The target is the ribosome-associated translation inhibitor RaiA from Rehaibacterium terrae: MRIEVLSRTTQAGIDNVATVERRTRHLLDRLDDRIQRLEVQLVDENGPKGGVDRRCRVSAKLVDGEVLHAEARSELIPNAVDRAIRKLVRRITDLRGREIDSRRRAGGEAVAA

The starting antibody Fv, its heavy (HC) and light (LC) chains each numbered sequentially: VH: QVQLVQSGAEVKKPGSSVKVSCKASGGTVSDNALSWVRQAPGQGLEWMGWINIEKKKTNYAQKFQGRVIITADESSNTAYMELNSLKSEDTAVYYCAKRDDSDSNNFNYNQGNYKYIWGQGTMVTVSS VL: DIVLTQTPLSLPVSLGDQASISCRSSQSLLYDDGDTYLHWYLQKPGQSPKLLIYKVSNRVSGVPDRFSGSGSGTDFTLKISRVEAEDLGVYFCSQKNLTAQYTFGAGTKLELK

Predicted starting complex, target first:
């Protein structure tokens, strides 16, 4: 998959972008065959007295052409990235929904022996 | 503005193969997954498979697995569908189709542009 | 494979009538991401199919508001509030599953009495 990181945070330099890209690629490794392109957008939320929250928005174009979005906030960029990507993984895989339905429908599958 | 132009009608004998082409103009064949769908005369639509050229991935309907081969040539901006071991039941109009979200490579795409572009169809007649 | 069953297969109407077309899925199309990839197409004689409604209820730009889609899970409905001559043709529902496999309903022919 191609990954683009867009940062509007306080200056942490190119190394933070590369670190986010590498972390993102690692977290999405099992989904490389499902994702064609990914954009990671990092934004500082305003409010120095109310606490500065880092917002991460991820957008994925899937191999079938669908576009999905997920976002999360945290005080730390790595945590916001991890949370947003975990939400995205849930949306792409939908494995819990299908696994639940398959177990209910095939209810005696464990007894098919 | 993106258009899909397919090759002309064909008449084939049972047991032979057909290869239908689908050329994109005003856009690229590779910017989204491209599907092949057929429609027998007076019948409904059957999805045959899709190709994602950039990821070099294909996905075939189980009914056509082993008989259909979907390929593409990026240099000619053309996708192909080859169907082998033709039978009279394969007589149909064959369509290529892809999702049109051509303004959306930057993820600012509005869902109001969620559209499919269809080729004009290619009649394939299988008769002895 | 997920089977889509459309009813009725033929729907004779007079102009100005309300029309209602059902699409029933053999499996739930409700996934964890909250999206349902159930679409409606109209195919007029001698033409390629044309997308009208995507993801259950969203009209494609330029589709008149007399078309509406609804449903969830296994049961979906396309309604036309006042049939016009340009609405005549064959309507298909379609779905995409978790592995990007697509199926179509058999179609409903909307025709004049």
């Amino acid at each position: 998959m191609r990954i683009e990181v867009l940062s509007r945070t306080t200056q942490a330099g190119i190394d933070n972008v590369a670190t986010v890209e590498r972390r993102t690629r690692h977290l999405l490794d099992r989904l490389d065959d499902r994702i064609q392109r990914l954009e990671v957008q990092l934004v500082d939320e305003n409010g120095p007295k109310g606490g500065v929250d880092r917002r991460c928005r991820v957008s994925a174009k899937l191999v079938d052409g669908e576009v999905l979005h997920a976002e999360a906030r945290s005080e730390l960029i790595p945590n916001a990235v991890d949370r947003a990507i975990r939400k995205l993984v849930r949306r792409i895989t939908d494995l819990r929904g299908r696994e639940i339905d398959s177990r209910r429908r095939a209810g005696g599958e464990a007894v098919a022996a | 503005q993106v258009q899909l132009v397919q090759s002309g009608a064909e008449v084939k004998k049972p047991g032979s193969s057909v290869k239908v082409s689908c050329k994109a103009s005003g856009g690229t064949v590779s910017d989204n997954a491209l599907s092949w769908v057929r429609q027998a005369p007076g019948q409904g639509l059957e999805w045959m498979g899709w190709i994602n050229i950039e990821k070099k991935k294909t996905n075939y309907a189980q009914k056509f697995q082993g008989r259909v081969i979907i390929t593409a040539d990026e240099s000619s901006n053309t996708a192909y569908m080859e169907l082998n071991s033709l039978k009279s039941e394969d007589t149909a109009v064959y369509y290529c189709a892809k999702r049109d979200d051509s303004d959306s490579n930057n993820f600012n795409y509005n869902q109001g542009n969620y559209k499919y572009i269809w080729g004009q169809g290619t009649m394939v007649t299988v008769s002895s | 494979d997920i089977v889509l069953t459309q009813t009725p297969l033929s729907l004779p109407v007079s102009l100005g009538d309300q029309a209602s077309i059902s699409c029933r899925s053999s499996q739930s199309l409700l996934y964890d991401d909250g999206d349902t990839y159930l679409h409606w197409y109209l195919q007029k004689p001698g033409q390629s199919p044309k997308l009208l409604i995507y993801k259950v209820s969203n009209r494609v730009s330029g589709v008149p508001d007399r078309f509406s889609g609804s449903g969830s899970g296994t049961d979906f409905t396309l309604k036309i509030s006042r049939v016009e001559a340009e609405d005549l043709g064959v309507y298909f529902c379609s779905q995409k599953n978790l592995t990007a496999q697509y199926t179509f309903g058999a179609g409903t022919k909307l025709e004049l009495k």

All structures and binding changes here come from computation, not laboratory measurement.

Problem: Would the starting design be predicted to bind better or worse after HC D31N with LC D32S, Y37D and T99G?

Solution: Better, so this variant becomes the running best. The pose shifts, and LC S32 replaces a like-charge encounter with target D94 by a backbone hydrogen bond. LC D37 pairs with target R91, though it sits near acidic E66. HC N31 keeps the bond to target K61, and LC G99 makes little contact. Improved charge matching may help, but no mutation is isolated.

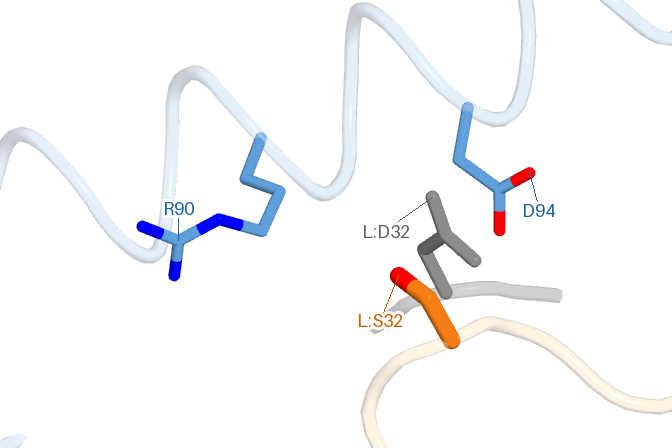
LC D32S near target R90 and D94, with the old side chain gray, the new one orange and target residues blue. Dashes in these pictures mark polar contacts in a single prediction; the discussion ignores those that don't recur across predictions.

Problem: Would HC N32W with LC K96Y be a predicted gain or loss for binding?

Solution: A loss, so neither is kept. HC W32 adds packing against target K61, G65 and V67. LC Y96 still hydrogen-bonds to target D64 but cannot reproduce lysine's salt bridge with E66, which may outweigh the added packing.

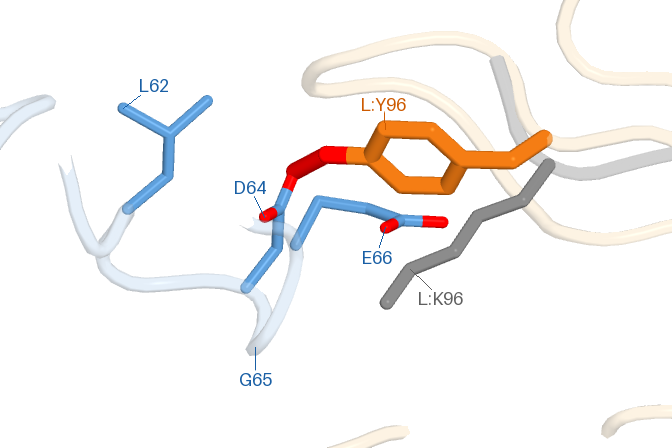
LC K96Y beside target D64, G65 and E66.

Problem: Tell me whether the HC S102D variant gains or loses predicted affinity.

Solution: Neither; it is about unchanged, and the running best stays. Both serine and aspartate lack steady target contact at this CDR-H3 position, so the added charge has no obvious partner.

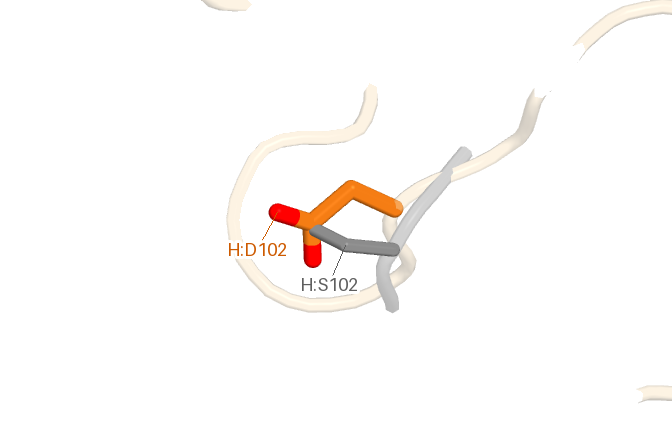
HC S102D, with no target residue close enough to draw.

Problem: Is binding expected to be better or worse after LC G99K?

Solution: Better, and the mutation is carried forward. Glycine only grazes the target, and lysine makes no steady contact. However, the pose shifts, and LC L30 and L98 gain backbone hydrogen bonds with target R96 and R34. The benefit seems indirect, perhaps because replacing flexible glycine reshapes CDR-L3.

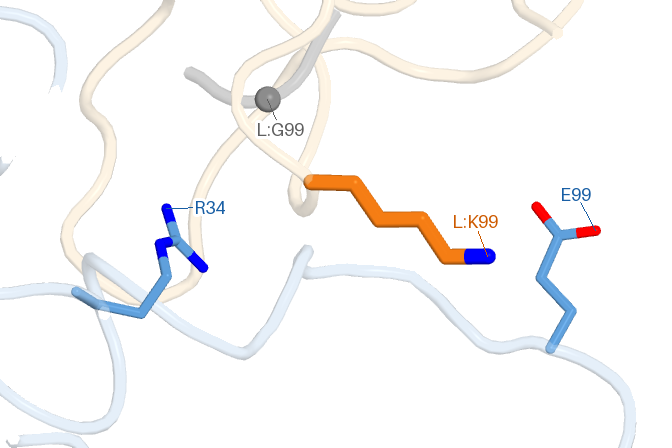
LC G99K with target R34 and E99.

Problem: Would HC N52Q and K55L with LC S28E and L30D be a modelled gain or loss?

Solution: A large loss, with no reliable pose; the variant is dropped. In the running best, HC N52 hydrogen-bonds to target Q36 and V63, HC K55 pairs with target D32, and LC L30 rests on target R96. LC S28 is peripheral. Disturbing several anchors at once is a plausible cause.

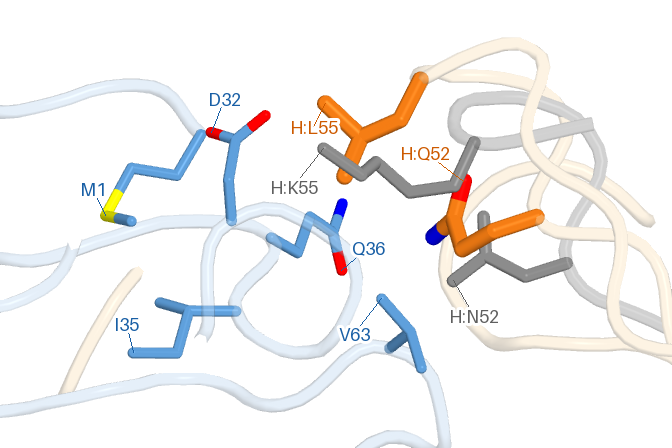
HC K55L and N52Q near target D32, Q36 and V63.

Problem: Does a variant with HC E54Q, K57H and R99S plus LC L98T gain or lose computed affinity?

Solution: It loses a great deal and is set aside. HC Q54 preserves the bond to target Q36, but HC H57 gives up a salt bridge with target D33. The shorter HC S99 no longer reaches target G65 and E66, and LC T98 loses leucine's packing on target T93 and L95. These losses probably add up.

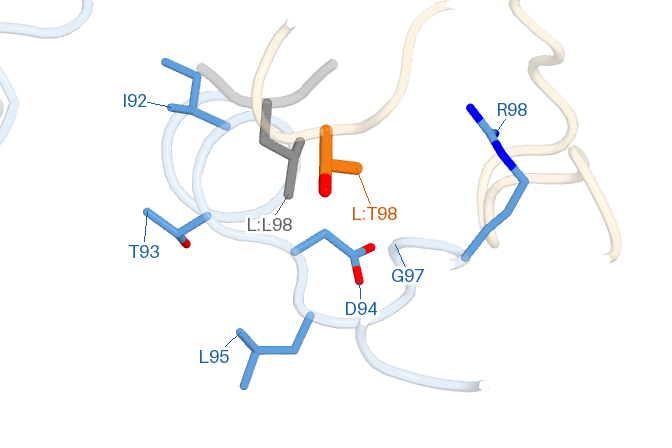
LC L98T beside target T93, D94, L95 and R98.

Problem: Would predicted binding be better or worse after HC F107M and LC D37Q?

Solution: Much worse, so the running best stands. HC F107 lies across target strand residues R37, E39, S59 and A60, whereas methionine finds no steady contact. LC Q37 trades repulsion from target E66 for a hydrogen bond, which looks favorable, so losing the flat aromatic ring is the likelier cause.

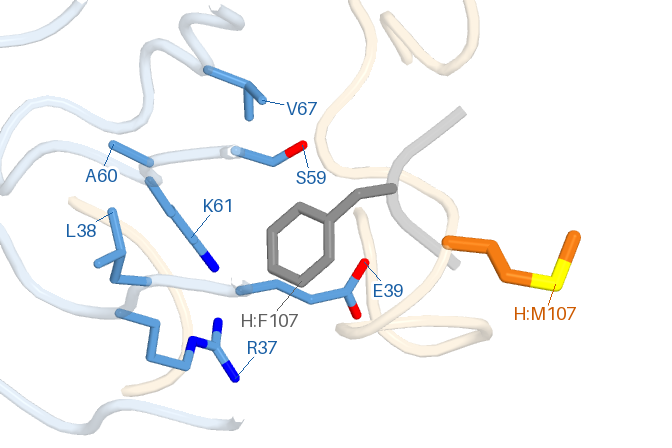
HC F107M by target R37, E39, S59 and A60.

Problem: Would HC Y114N be an expected gain or loss for binding?

Solution: A loss, so tyrosine stays. It only brushes target E66, and asparagine makes no steady contact. LC contacts with target L95 and R96 also disappear, suggesting that tyrosine helps position the binder, though the local contacts explain little.

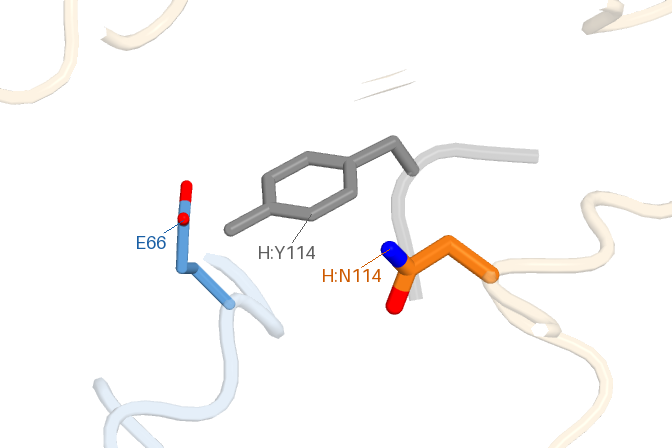
HC Y114N with target E66.

Problem: Tell me whether HC N32D, W50Y and Y109S with LC S32A raise or lower predicted affinity.

Solution: They lower it sharply and are discarded. HC D32 gains a salt bridge with target K61, but HC Y50 keeps only D64 of tryptophan's two target partners, losing V63. HC S109 loses a faint touch on target H69. The pose shifts, and LC A32 bonds to target L95 instead of R96. Reduced aromatic packing may contribute.

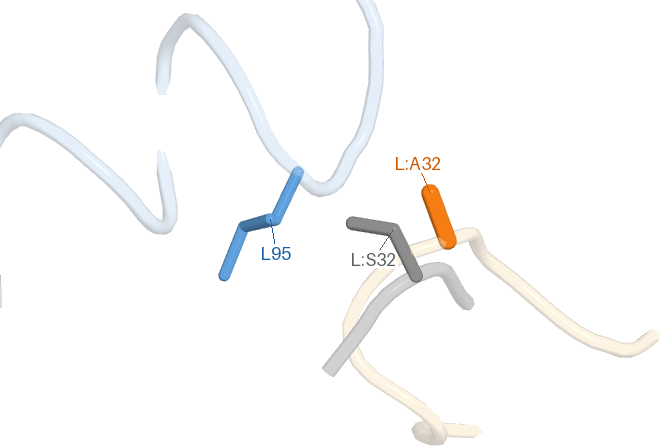
LC S32A beside target L95.

Problem: Is modelled binding better or worse after HC N32D and Y114W with LC Y31R and L98P?

Solution: Worse, and none is kept. HC D32 and LC R31 form salt bridges with target K61 and E66, respectively, but the arginine also lies near positive R91, where tyrosine packs in the running best. LC P98 loses the hydrogen bond to target R34 and the packing on T93 and L95, while HC W114 lacks steady contact. The new ion pairs apparently cannot compensate.

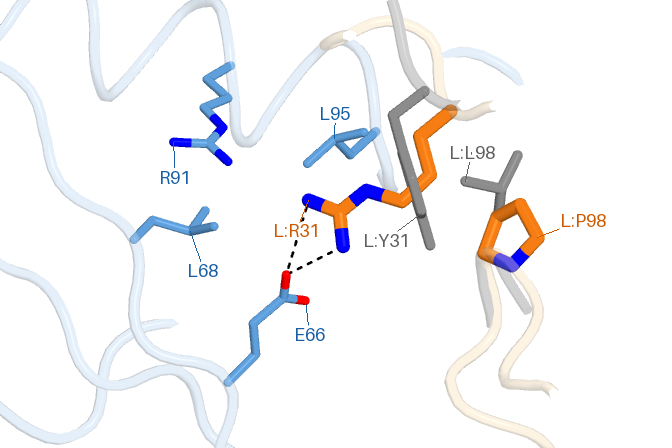
LC Y31R and L98P near target E66, R91 and L95.

Problem: Would HC K55M with LC D37Y be a computed gain or loss?

Solution: A loss, leaving the running best unchanged. In a shifted pose, HC M55 packs against target D33, I35, Q36 and V63 but forfeits the salt bridge and hydrogen bond with D32. LC Y37 restores packing on target E66. Lysine's charge may matter more than extra packing, although the two mutations are not separated.

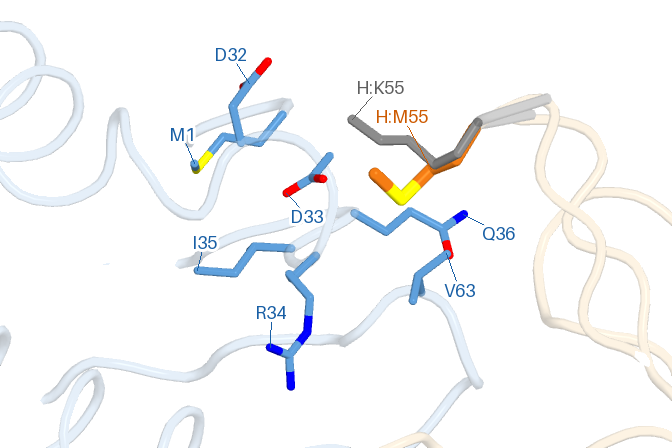
HC K55M among target D32, D33, Q36 and V63.

Problem: Does the variant with HC S30G and S104P gain or lose predicted affinity?

Solution: It gains affinity and becomes the running best. HC position 30 has no steady contact either way. HC S104 only skims target R37, whereas proline packs against it and hydrogen-bonds through its backbone to target K61. Proline may hold CDR-H3 in a suitable shape, though glycine could also contribute.

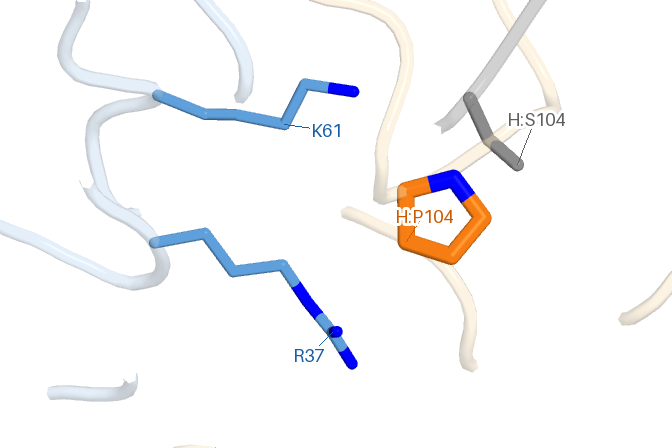
HC S104P beside target R37 and K61.

Problem: Would the binder be expected to bind better or worse after LC D33N?

Solution: Much worse, so aspartate stays. Asparagine is similar in size and still touches target R91, but a backbone hydrogen bond replaces the salt bridge. HC R99 also loses its salt bridge with target D64. This lone mutation suggests that negative charge here helps seat the wider interface.

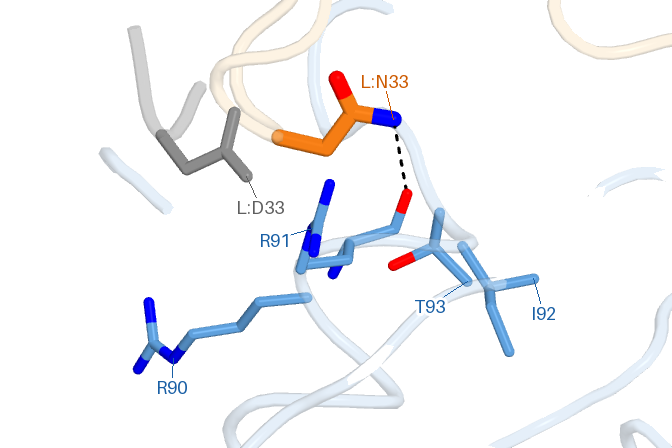
LC D33N near target R90, R91 and I92.

Problem: Would HC N32L, E54H and D103I with LC L98E be a predicted gain or loss?

Solution: A large loss, and the variant, which has no dependable pose, is dropped. In the running best, HC E54 engages target Q36 and R37, HC D103 bonds to target K61, and HC N32 contributes little contact. LC L98 packs by target T93, D94 and R98, where glutamate might be repelled by D94. Individual effects remain unknown.

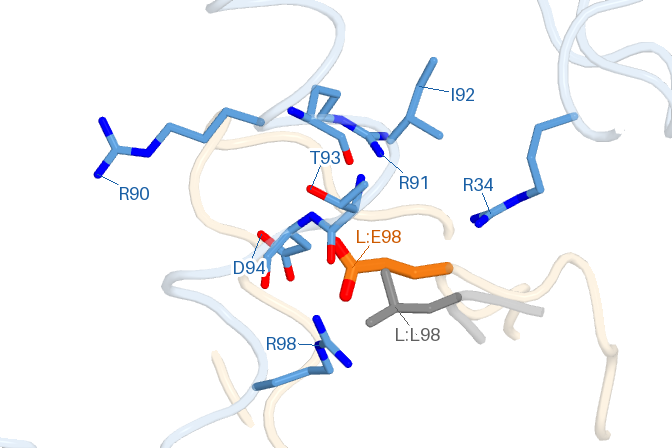
LC L98E laid onto the earlier pose, near target R34, T93, D94 and R98.

Problem: Tell me whether HC K55Q with LC D37Y gains or loses computed affinity.

Solution: It loses heavily, yields no trustworthy pose and is not kept. Both mutations remove charges that form salt bridges in the running best, HC K55 with target D32 and LC D37 with target R91. Either loss could be responsible.

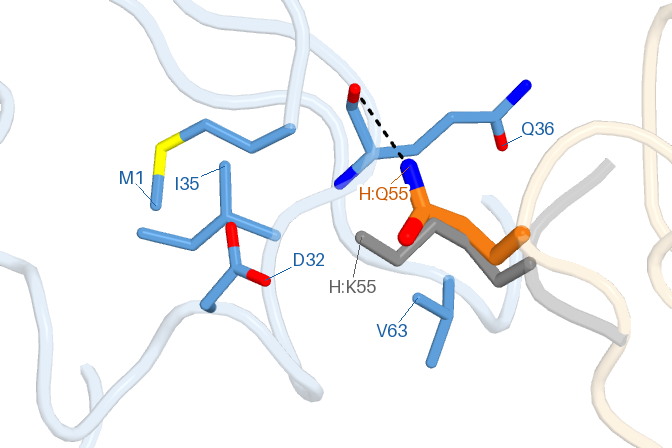
HC K55Q near target D32, Q36 and V63.

The best design overall carries HC S30G, D31N and S104P with LC D32S, Y37D and T99K. It is predicted to bind far better than the start, with a moderately confident interface.

Its sequence is: VH: QVQLVQSGAEVKKPGSSVKVSCKASGGTVGNNALSWVRQAPGQGLEWMGWINIEKKKTNYAQKFQGRVIITADESSNTAYMELNSLKSEDTAVYYCAKRDDSDPNNFNYNQGNYKYIWGQGTMVTVSS VL: DIVLTQTPLSLPVSLGDQASISCRSSQSLLYSDGDTDLHWYLQKPGQSPKLLIYKVSNRVSGVPDRFSGSGSGTDFTLKISRVEAEDLGVYFCSQKNLKAQYTFGAGTKLELK

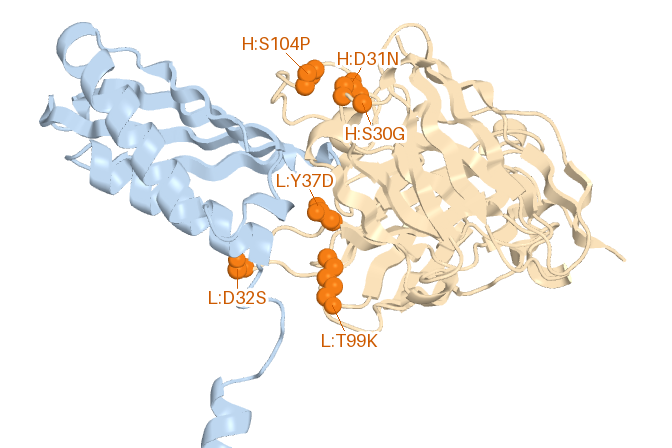
The whole final complex, with the target pale blue, the binder pale orange and side chains differing from the start as orange spheres.

For this target, the predictions favor charges matched patch by patch. Target R91 wants acidic partners, most clearly LC D33, accompanied by LC D35 and D37. Target D64 and E66 suit basic HC R99 and LC K96, and target D32 suits HC K55. Polar HC N52 and E54 supply hydrogen bonds to target Q36.

They also favor aromatic HC F107 across the target's strands, with HC P104 against target R37, HC W50 over target V63 and D64, HC Y114 by target E66, and hydrophobic LC L98 near target T93. Small, neutral LC S32 suits target D94, while LC K99 appears to help indirectly. Much of this evidence comes from combined mutations, but it argues against neutralizing paired charges, shrinking the aromatic residues, or giving up established contacts for a new salt bridge.